# Design review: a nanobody against an Acinetobacter DUF6985 protein

## The starting design

The starting design is a 120-residue nanobody (VHH), modelled against a DUF6985 domain-containing protein from Acinetobacter, possibly just one domain of it. All structures and outcomes here are inferred from computed predictions, not measured.

Target sequence: MKYRGYWLGDLTLSSFSEKAEVIVRAKRTGILPEQIDAMQLLLDMQDQIKQQATDAMFTLHEDIELMYENLQATEDIWKFLKLFQIEITDQHYYGEKDNNIAILLIFQSLWESEFCPAIEIKNGQCVAVLSGT

Starting nanobody: QVQLQESGGGLVQAGGSLRLSCAASGSTSSIRLMGWYRQAPGKQRELLASILSGVLRLYADSVKDRFTISRDNAKNTVYLQINSLKPEDTAVYYCNSYTKSSRGDDSEYWGQGTQVTVSS

Structure prediction before any mutation:
């Protein structure tokens, strides 16, 4: 069974300071060129992605009432989030084949360990902040 | 345009270690990803490890604890350290590179392979 087909690694993204597990959803026979391009864009654009996600990440915490400290700036939200997983998805993440590979940066809240918000990235840009599970 | 040469294979006893080398030459500035594959007789070629931009190392889950990929940027050489070898690791090991030209074209290059044989 080639059931898992996962590629595993570790990476410290300097914009987020934490070492995270990397999962690439690729076949045992190789990583797709589109996935390689997406990973390179993440490395190149990580500061911009963080900036793009900041207001939405802050608003998410307000909307679900999981903000246990008064923050002086919205950027301070990142002090209470630990990046623990980076997922490079396959071409069928949204169901239909899509060569614009999605990457998920998945965080754990230091305030609530079961709150795992994520940044969804396409083409080196933040396209959504997700509440996770 | 990119040539890859593997070395470091050979015969080793189970539990032993080998370090494989892959030297890249030619248009090496276009290389985006380098990786190691293996193929045993009668089996499908499988990707073992890859390295992107010298910083992101990726492994098949089956080998993560035993194999380590690394790169010497000055020599354009990628290494695969293979430890705790088992007879099931017996295969031809291939180096591979993905390149992207200035025009955005992707190309894939393969080495000739190096035999690893693990005796029990």
């Amino acid at each position: 069974m080639k059931y898992r087909g996962y590629w595993l690694g570790d990476l410290t993204l300097s914009s987020f300071s934490e070492k995270a597990e990397v999962i690439v959803r690729a076949k045992r026979t190789g990583i797709l060129p589109e996935q390689i391009d997406a990973m390179q864009l993440l490395l190149d654009m990580q500061d911009q992605i963080k900036q793009q996600a900041t207001d939405a990440m802050f608003t998410l915490h307000e909307d679900i009432e999981l903000m246990y400290e008064n923050l002086q700036a919205t950027e301070d939200i990142w002090k209470f989030l630990k990046l623990f997983q980076i997922e490079i998805t396959d071409q069928h993440y949204y169901g239909e084949k899509d060569n614009n590979i999605a990457i998920l940066l998945i965080f754990q809240s230091l305030w609530e360990s079961e709150f795992c918000p994520a940044i969804e990235i396409k083409n080196g840009q933040c396209v959504a902040v997700l509440s996770g599970t | 345009q990119v040539q890859l040469q593997e070395s470091g294979g050979g015969l080793v006893q189970a539990g032993g270690s080998l370090r494989l080398s892959c030297a890249a030459s030619g248009s090496t500035s276009s290389i985006r990803l380098m990786g190691w594959y293996r193929q045993a007789p009668g089996k499908q070629r499988e990707l073992l490890a890859s390295i992107l931009s010298g910083v992101l190392r990726l492994y098949a889950d089956s080998v993560k604890d035993r194999f380590t990929i690394s790169r010497d940027n000055a020599k354009n050489t990628v290494y695969l350290q293979i430890n705790s070898l088992k007879p099931e690791d017996t295969a031809v090991y291939y180096c591979n590179s993905y390149t992207k030209s200035s025009r955005g074209d992707d190309s894939e290059y393969w080495g000739q392979g190096t035999q690893v044989t693990v005796s029990s």

Numbering runs sequentially along each chain, not by an antibody scheme. Residues belong to the binder unless marked as the target's.

The nanobody spans a helix and the strands beside it. At the helix, Arg32 and Lys100 form salt bridges with target Asp37, Leu33 and Tyr98 lean on target Ile36, and Leu52 meets target Met39. At the strands, Leu56 and Leu58 cover hydrophobic side chains, while Tyr59 makes a backbone hydrogen bond with target Leu8. In the framework, Leu47 rests against target Trp7 and Glu46 pairs with target Arg28.

Each design modifies the current lead, the best design so far, and is compared with it.

## The helix and strand face

Design 1 combines L33M in CDR1, L52E in CDR2 and D106N in CDR3. Leu33 touches target Ile36, Leu52 touches target Met39, and Asp106 grazes target Pro33. The combination is predicted to weaken binding sharply, and no reliable pose emerges. Placing a charge against methionine is a plausible cause, though the replacements are not separated.

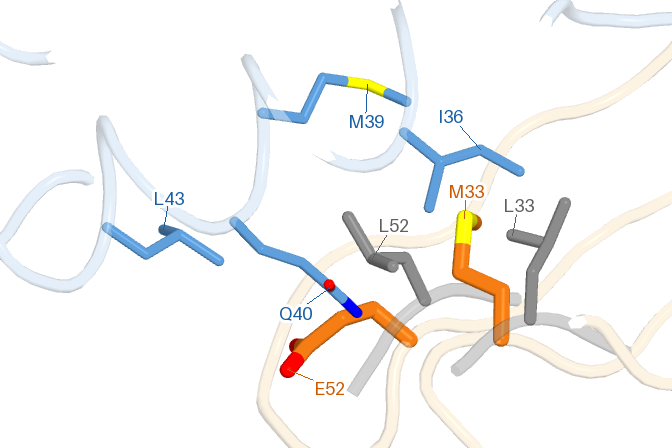
L52E and L33M near target Ile36, Met39, Gln40 and Leu43, with old side chains gray, new ones orange and target residues blue. Each close-up shows one of several predicted models, with close polar atoms joined by dashes; the text goes by what most predictions agree on, which may be fewer bonds.

Design 2 makes S50L and L58Y in CDR2. Ser50 has no consistent partner, while Leu58 lies against target Val22, Val24 and Met39. The predicted effect on binding is strongly detrimental, and the complex cannot be placed with confidence. Two larger side chains may crowd this surface.

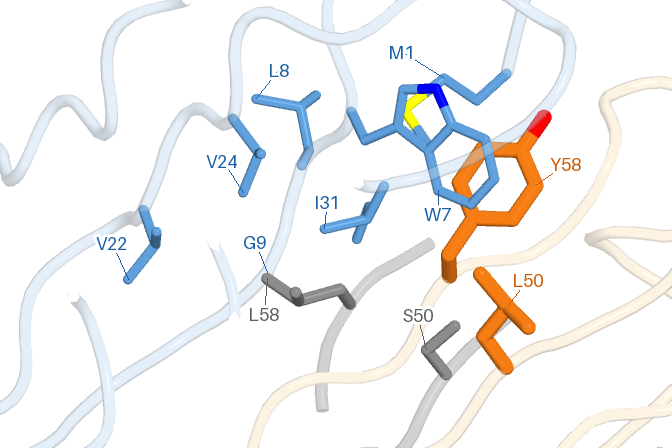
L58Y and S50L near target Trp7, Val22, Val24 and Ile31.

Design 3 carries S53A and G54P in CDR2, with S101G in CDR3. Of the old residues only Ser53 has a steady contact, a hydrogen bond to target Gln40. The model indicates impaired binding, with no dependable pose. Alanine cannot make that side-chain bond, and proline may restrict a turn that glycine allows.

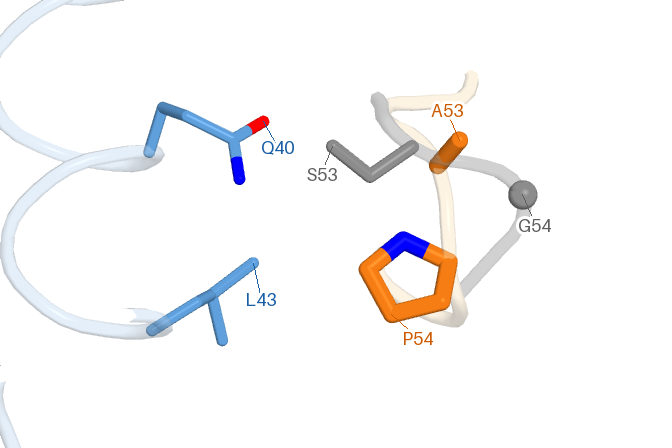
S53A and G54P near target Gln40 and Leu43.

## The CDR3 edge and the strands

Design 4 pairs R57K in CDR2 with D106F. Arg57 skims target Leu8, Gly9 and Asp10, and Asp106 skims target Pro33. These replacements are expected to leave binding about as it is, so neither is kept. Lys57 stays peripheral, while Phe106 settles against target Pro33 and Asp37. Added contact at this edge does not guarantee a gain.

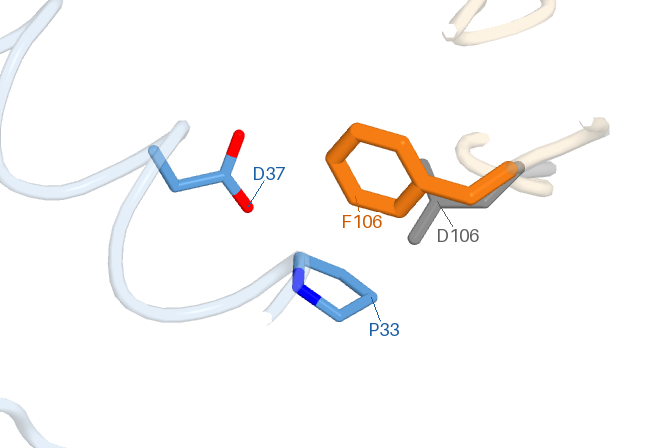
D106F beside target Pro33 and Asp37.

Design 5 introduces L58T and, in CDR3, Y98L. Leu58 covers target Val22, Val24 and Met39, and Tyr98 meets target Ile36. The pair is predicted to be highly unfavorable for binding and yields no trustworthy pose. Shorter, more polar threonine may cover leucine's patch poorly, although Y98L could also contribute.

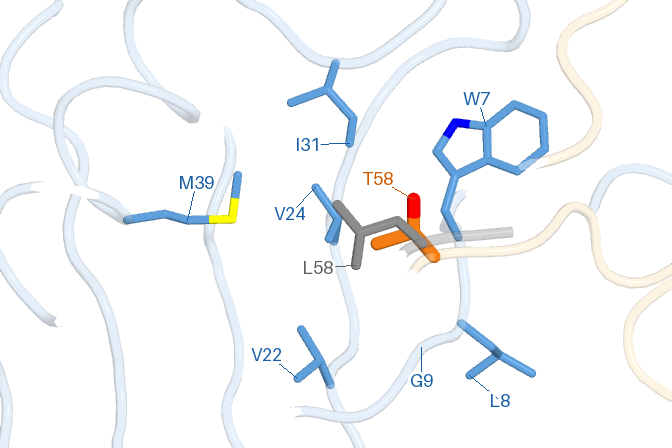
L58T among target Trp7, Val22, Val24 and Met39.

Design 6 makes Y98D and D106Q, where Tyr98 contacts target Ile36 and Asp106 only brushes target Pro33. The pair improves predicted binding and becomes the current lead. Asp98 still touches target Ile36, and Gln106 rests on target Pro33. Arg32 also reaches target Ile36, and Leu47 reaches target Ile31. Removing the ring may let the surfaces sit closer, but the credit belongs to the pair.

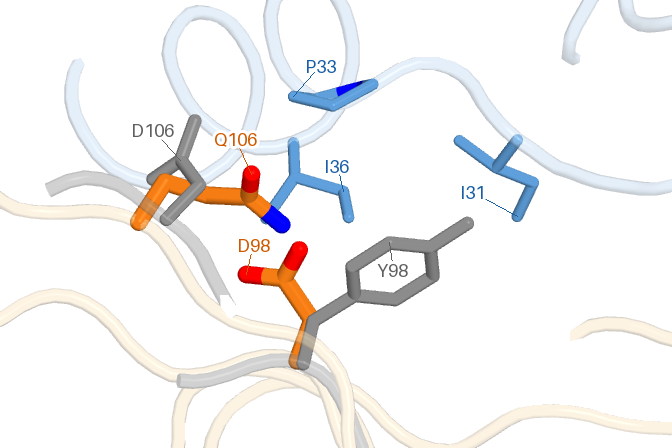
Y98D and D106Q near target Ile31, Pro33 and Ile36.

Design 7 applies L58V and Y59L in CDR2. Leu58 sits on target Val22, Val24 and Met39, and Tyr59 bonds through its backbone to target Leu8. The computed effect on binding is severely detrimental. Leu59 keeps the backbone bond, but Val58 trades leucine's partners for target Trp7. Despite new contacts from neighboring residues, including a backbone bond between Arg57 and target Asp10, valine appears too short to fill leucine's place.

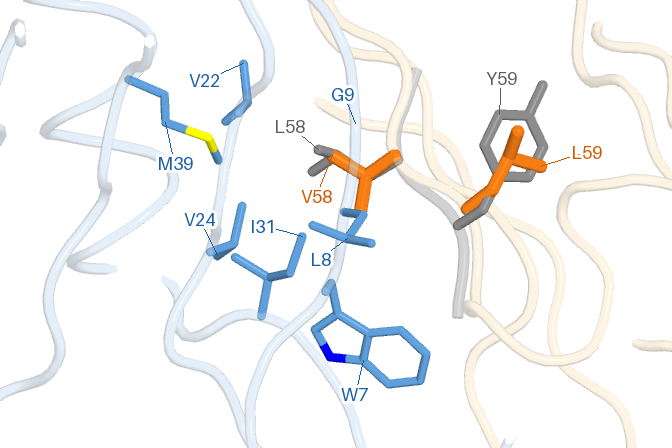
L58V and Y59L near target Trp7, Leu8, Val22, Val24 and Met39.

## CDR2 and CDR1 at the helix

Design 8 changes CDR2 through L52P and V55L. In the current lead, Leu52 contacts target Met39 and Leu43, while Val55 lightly touches target Leu11 and Leu43. The model predicts greatly impaired binding and finds no convincing pose. Proline shortens the hydrophobic reach and may distort the loop, though V55L is not tested alone.

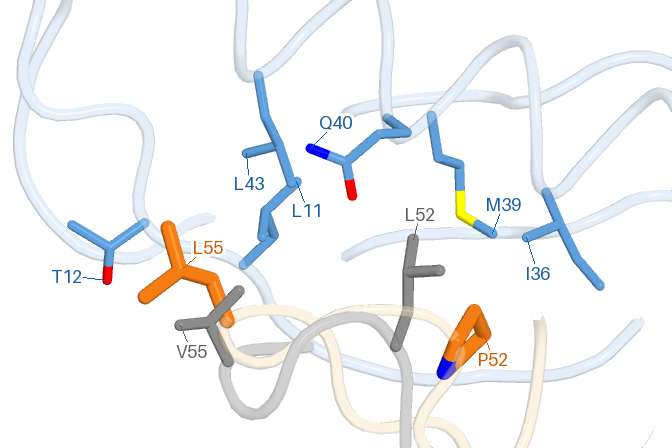
L52P and V55L near target Leu11, Met39 and Leu43.

Design 9 combines S53I and R57Y. Ser53 hydrogen-bonds to target Gln40, and Arg57 lies at the fringe of target Leu8, Gly9 and Asp10. Together they leave predicted binding roughly unchanged, and the current lead stays. Ile53 spreads across target Ile36, Met39, Gln40 and Leu43, while Tyr57 remains marginal. The new packing may be offset by losing the hydrogen bond and Leu58's contact with target Val22.

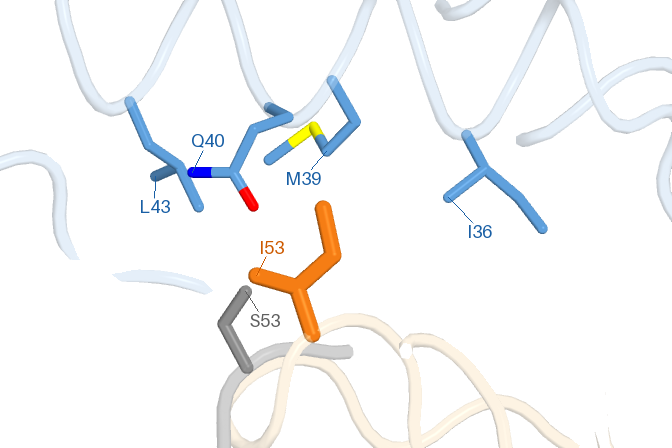
S53I against target Ile36, Met39, Gln40 and Leu43.

Design 10 makes L33Y and L58M. Leu33 meets target Ile36, and Leu58 meets target Val22, Val24 and Met39. The pair is unfavorable for predicted binding. Tyr33 keeps its predecessor's partner, while Met58 contacts target Ile31 and Met39 but leaves both valines. This suggests that shape matters at position 58 as well as hydrophobicity.

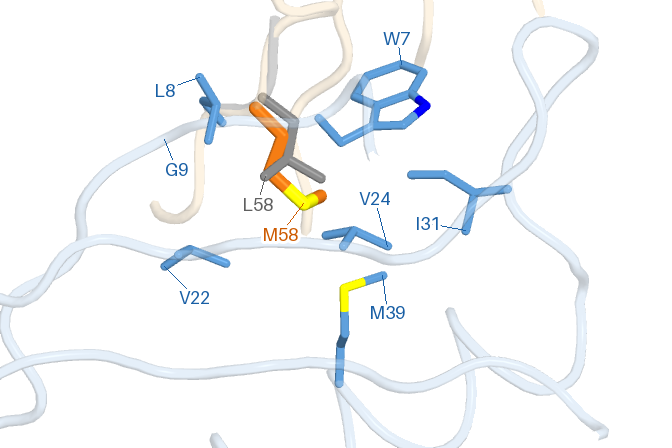
L58M among target Val22, Val24, Ile31 and Met39.

Design 11 joins L33M with R57E. Leu33 rests on target Ile36, and Arg57 makes only glancing contact with target Leu8, Gly9 and Asp10. The pair is predicted to improve binding, and both replacements enter the current lead. Met33 spans target Ile31 and Ile36, framework Gln44 gains target Thr29, and Glu57 stays peripheral. Methionine's flexible reach is the likelier explanation, though the charge reversal may matter. L33M also appears in design 1, which points to the other replacements there as the problem.

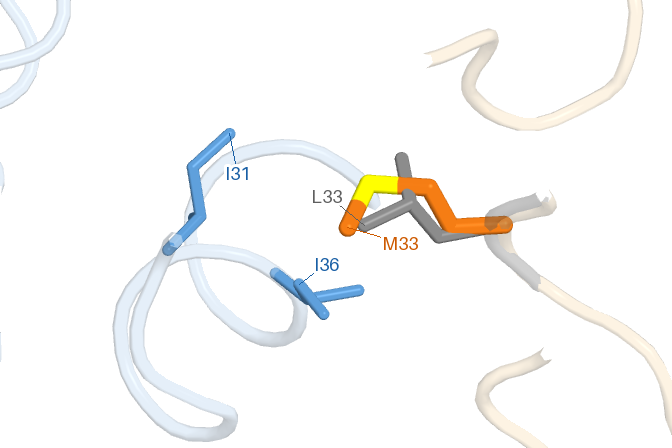
L33M beside target Ile31 and Ile36.

Design 12 carries L52F, with R103S and S107G in CDR3. Leu52 contacts target Met39, while Arg103 and Ser107 have no lasting partners. The predicted effect on binding is favorable, making this the current lead. Phe52 lies across target Ile36, Met39, Gln40 and Leu43. Val55 gains target Leu11, and Leu56 gains target Gly9. The broad ring probably suits this largely hydrophobic helix face. Ser103 and Gly107 make no steady contact, but could act indirectly.

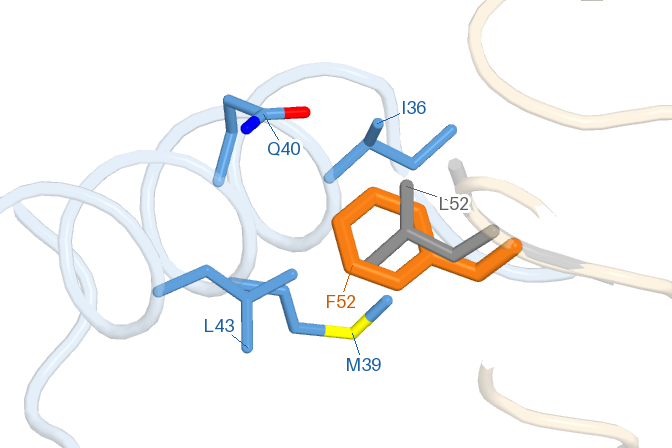
L52F against target Ile36, Met39, Gln40 and Leu43.

## The helix and its adjoining loop

Design 13 makes M33S, D98Y and Q106S. Met33 bridges target Ile31 and Ile36, Asp98 touches target Ile36, and Gln106 touches target Pro33. The model indicates impaired binding, so the current lead stands. Tyr98 contacts target Pro33, Ile36 and Asp37, hydrogen-bonding to the aspartate. However, Ser33 only grazes target Ile36, Ser106 has no steady partner, and Val55 loses target Leu11. Those losses seem to outweigh what tyrosine adds.

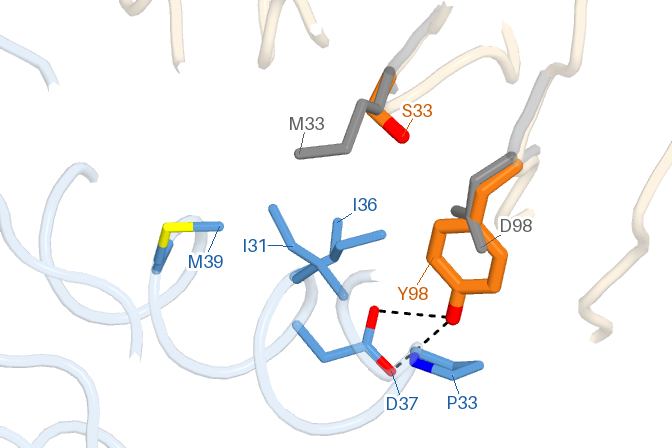
D98Y and M33S near target Ile31, Pro33, Ile36 and Asp37.

Design 14 pairs M33S with Q106A, replacing the methionine on target Ile31 and Ile36 and the glutamine on target Pro33. These replacements are expected to weaken binding greatly. Ser33 again scarcely reaches target Ile36, Ala106 has no stable contact, and Val55 loses target Leu11. Small side chains apparently leave this region underfilled. The milder loss in design 13 hints that Tyr98 partly compensates, although position 106 also differs.

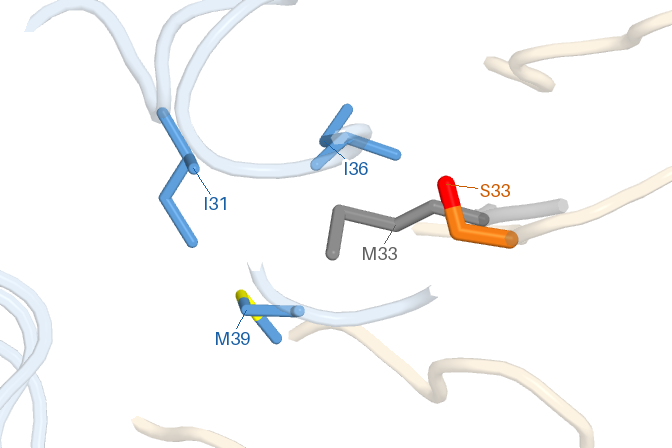
M33S near target Ile31, Ile36 and Met39.

Design 15 introduces F52I and E57L. Phe52 covers target Ile36, Met39, Gln40 and Leu43, while Glu57 brushes target Leu8, Gly9 and Asp10. The pair is strongly unfavorable for predicted binding. Ile52 retains only target Met39, and Leu57 stays marginal. Met33, Val55 and Leu56 each lose a contact, and new hydrogen bonds from Arg32 to target Pro33 and Gln40 do not make up the difference. This supports a role for the ring in seating the wider interface.

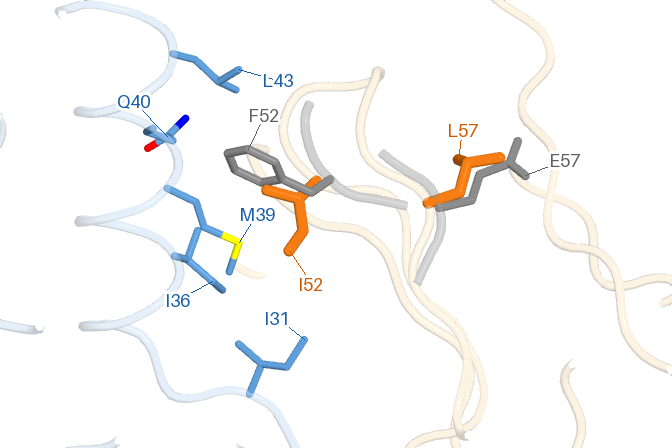
F52I and E57L, shown with target Ile31, Ile36, Met39, Gln40 and Leu43.

## The strand patch under CDR2

Design 16 combines S53Q and L58Y. In the current lead, Ser53 lightly touches target Gln40 and Leu43, and Leu58 sits against target Trp7 and Val24. The combination is predicted to weaken binding substantially and is not kept. Gln53 hydrogen-bonds to target Gln40, but Tyr58 leaves target Val24 and lies along target Gly5, Tyr6 and Trp7. Leu47 loses target Trp7, and Phe52 loses target Gln40. Tyrosine seems too bulky for leucine's site, consistent with design 2.

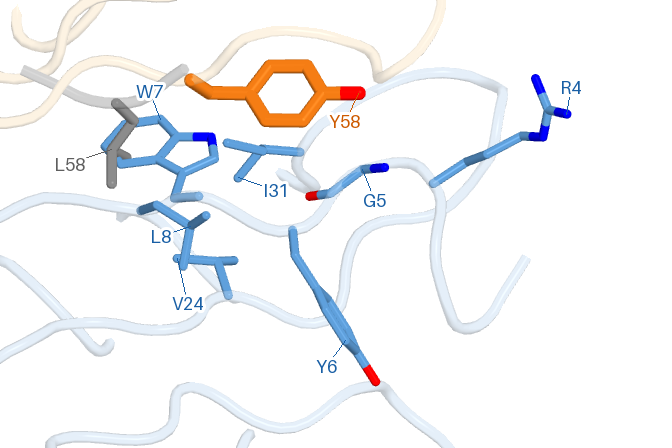
L58Y near target Gly5, Tyr6, Trp7 and Val24.

Design 17 makes L56K and L58D. Leu56 contacts target Gly9 and Val22, and Leu58 contacts target Trp7 and Val24. The modelled effect on binding is heavily detrimental, and the nanobody adopts a different pose. Lys56 lands against target Val127, close to the like charge of target Lys122, while Asp58 has no steady partner. The cost of burying charges on the hydrophobic patch probably drives the move.

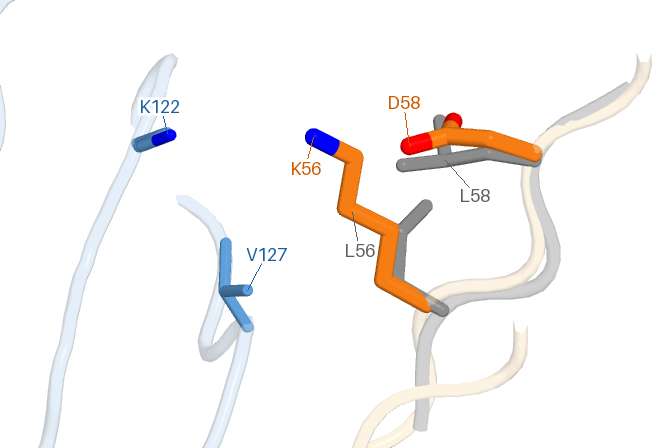
L56K and L58D with target Lys122 and Val127, the old binder overlaid on the new pose.

## What this target wants

The best design overall is design 12, which carries L33M, L52F, R57E, Y98D, R103S, D106Q and S107G. Its predicted binding is far better than that of the starting design, and its interface is modelled with confidence.

Final nanobody: QVQLQESGGGLVQAGGSLRLSCAASGSTSSIRMMGWYRQAPGKQRELLASIFSGVLELYADSVKDRFTISRDNAKNTVYLQINSLKPEDTAVYYCNSDTKSSSGDQGEYWGQGTQVTVSS

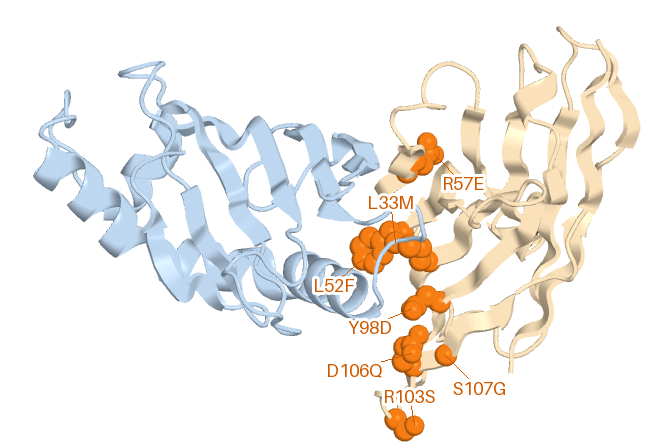
The whole final complex, with the target pale blue, the binder pale orange and side chains that differ from the start as orange spheres.

The predictions favor hydrophobic side chains shaped to each patch, though every replacement was tested alongside others. At the helix, they favor an aromatic ring at position 52 across target Ile36, Met39, Gln40 and Leu43, and methionine at 33 to span target Ile31 and Ile36. Asp98 and Gln106 are favored as a pair, and Arg32 and Lys100 keep their salt bridges with target Asp37.

At the strands, they favor leucine at 58: every design that replaces it fares worse, whether the substitute is smaller, larger, more flexible or charged. Val55 and Leu56 extend the hydrophobic cover, Leu47 and Ala60 rest on target Trp7, and the backbone of Tyr59 bonds to target Leu8. Position 57 stays peripheral with every side chain tried.

The predictions argue against charges at 52, 56 and 58, proline at 52 or 54, and shrinking 33 and 106 together. They favor new contacts that leave the existing hydrophobic packing intact, since extra hydrogen bonds do not rescue the designs that disturb it.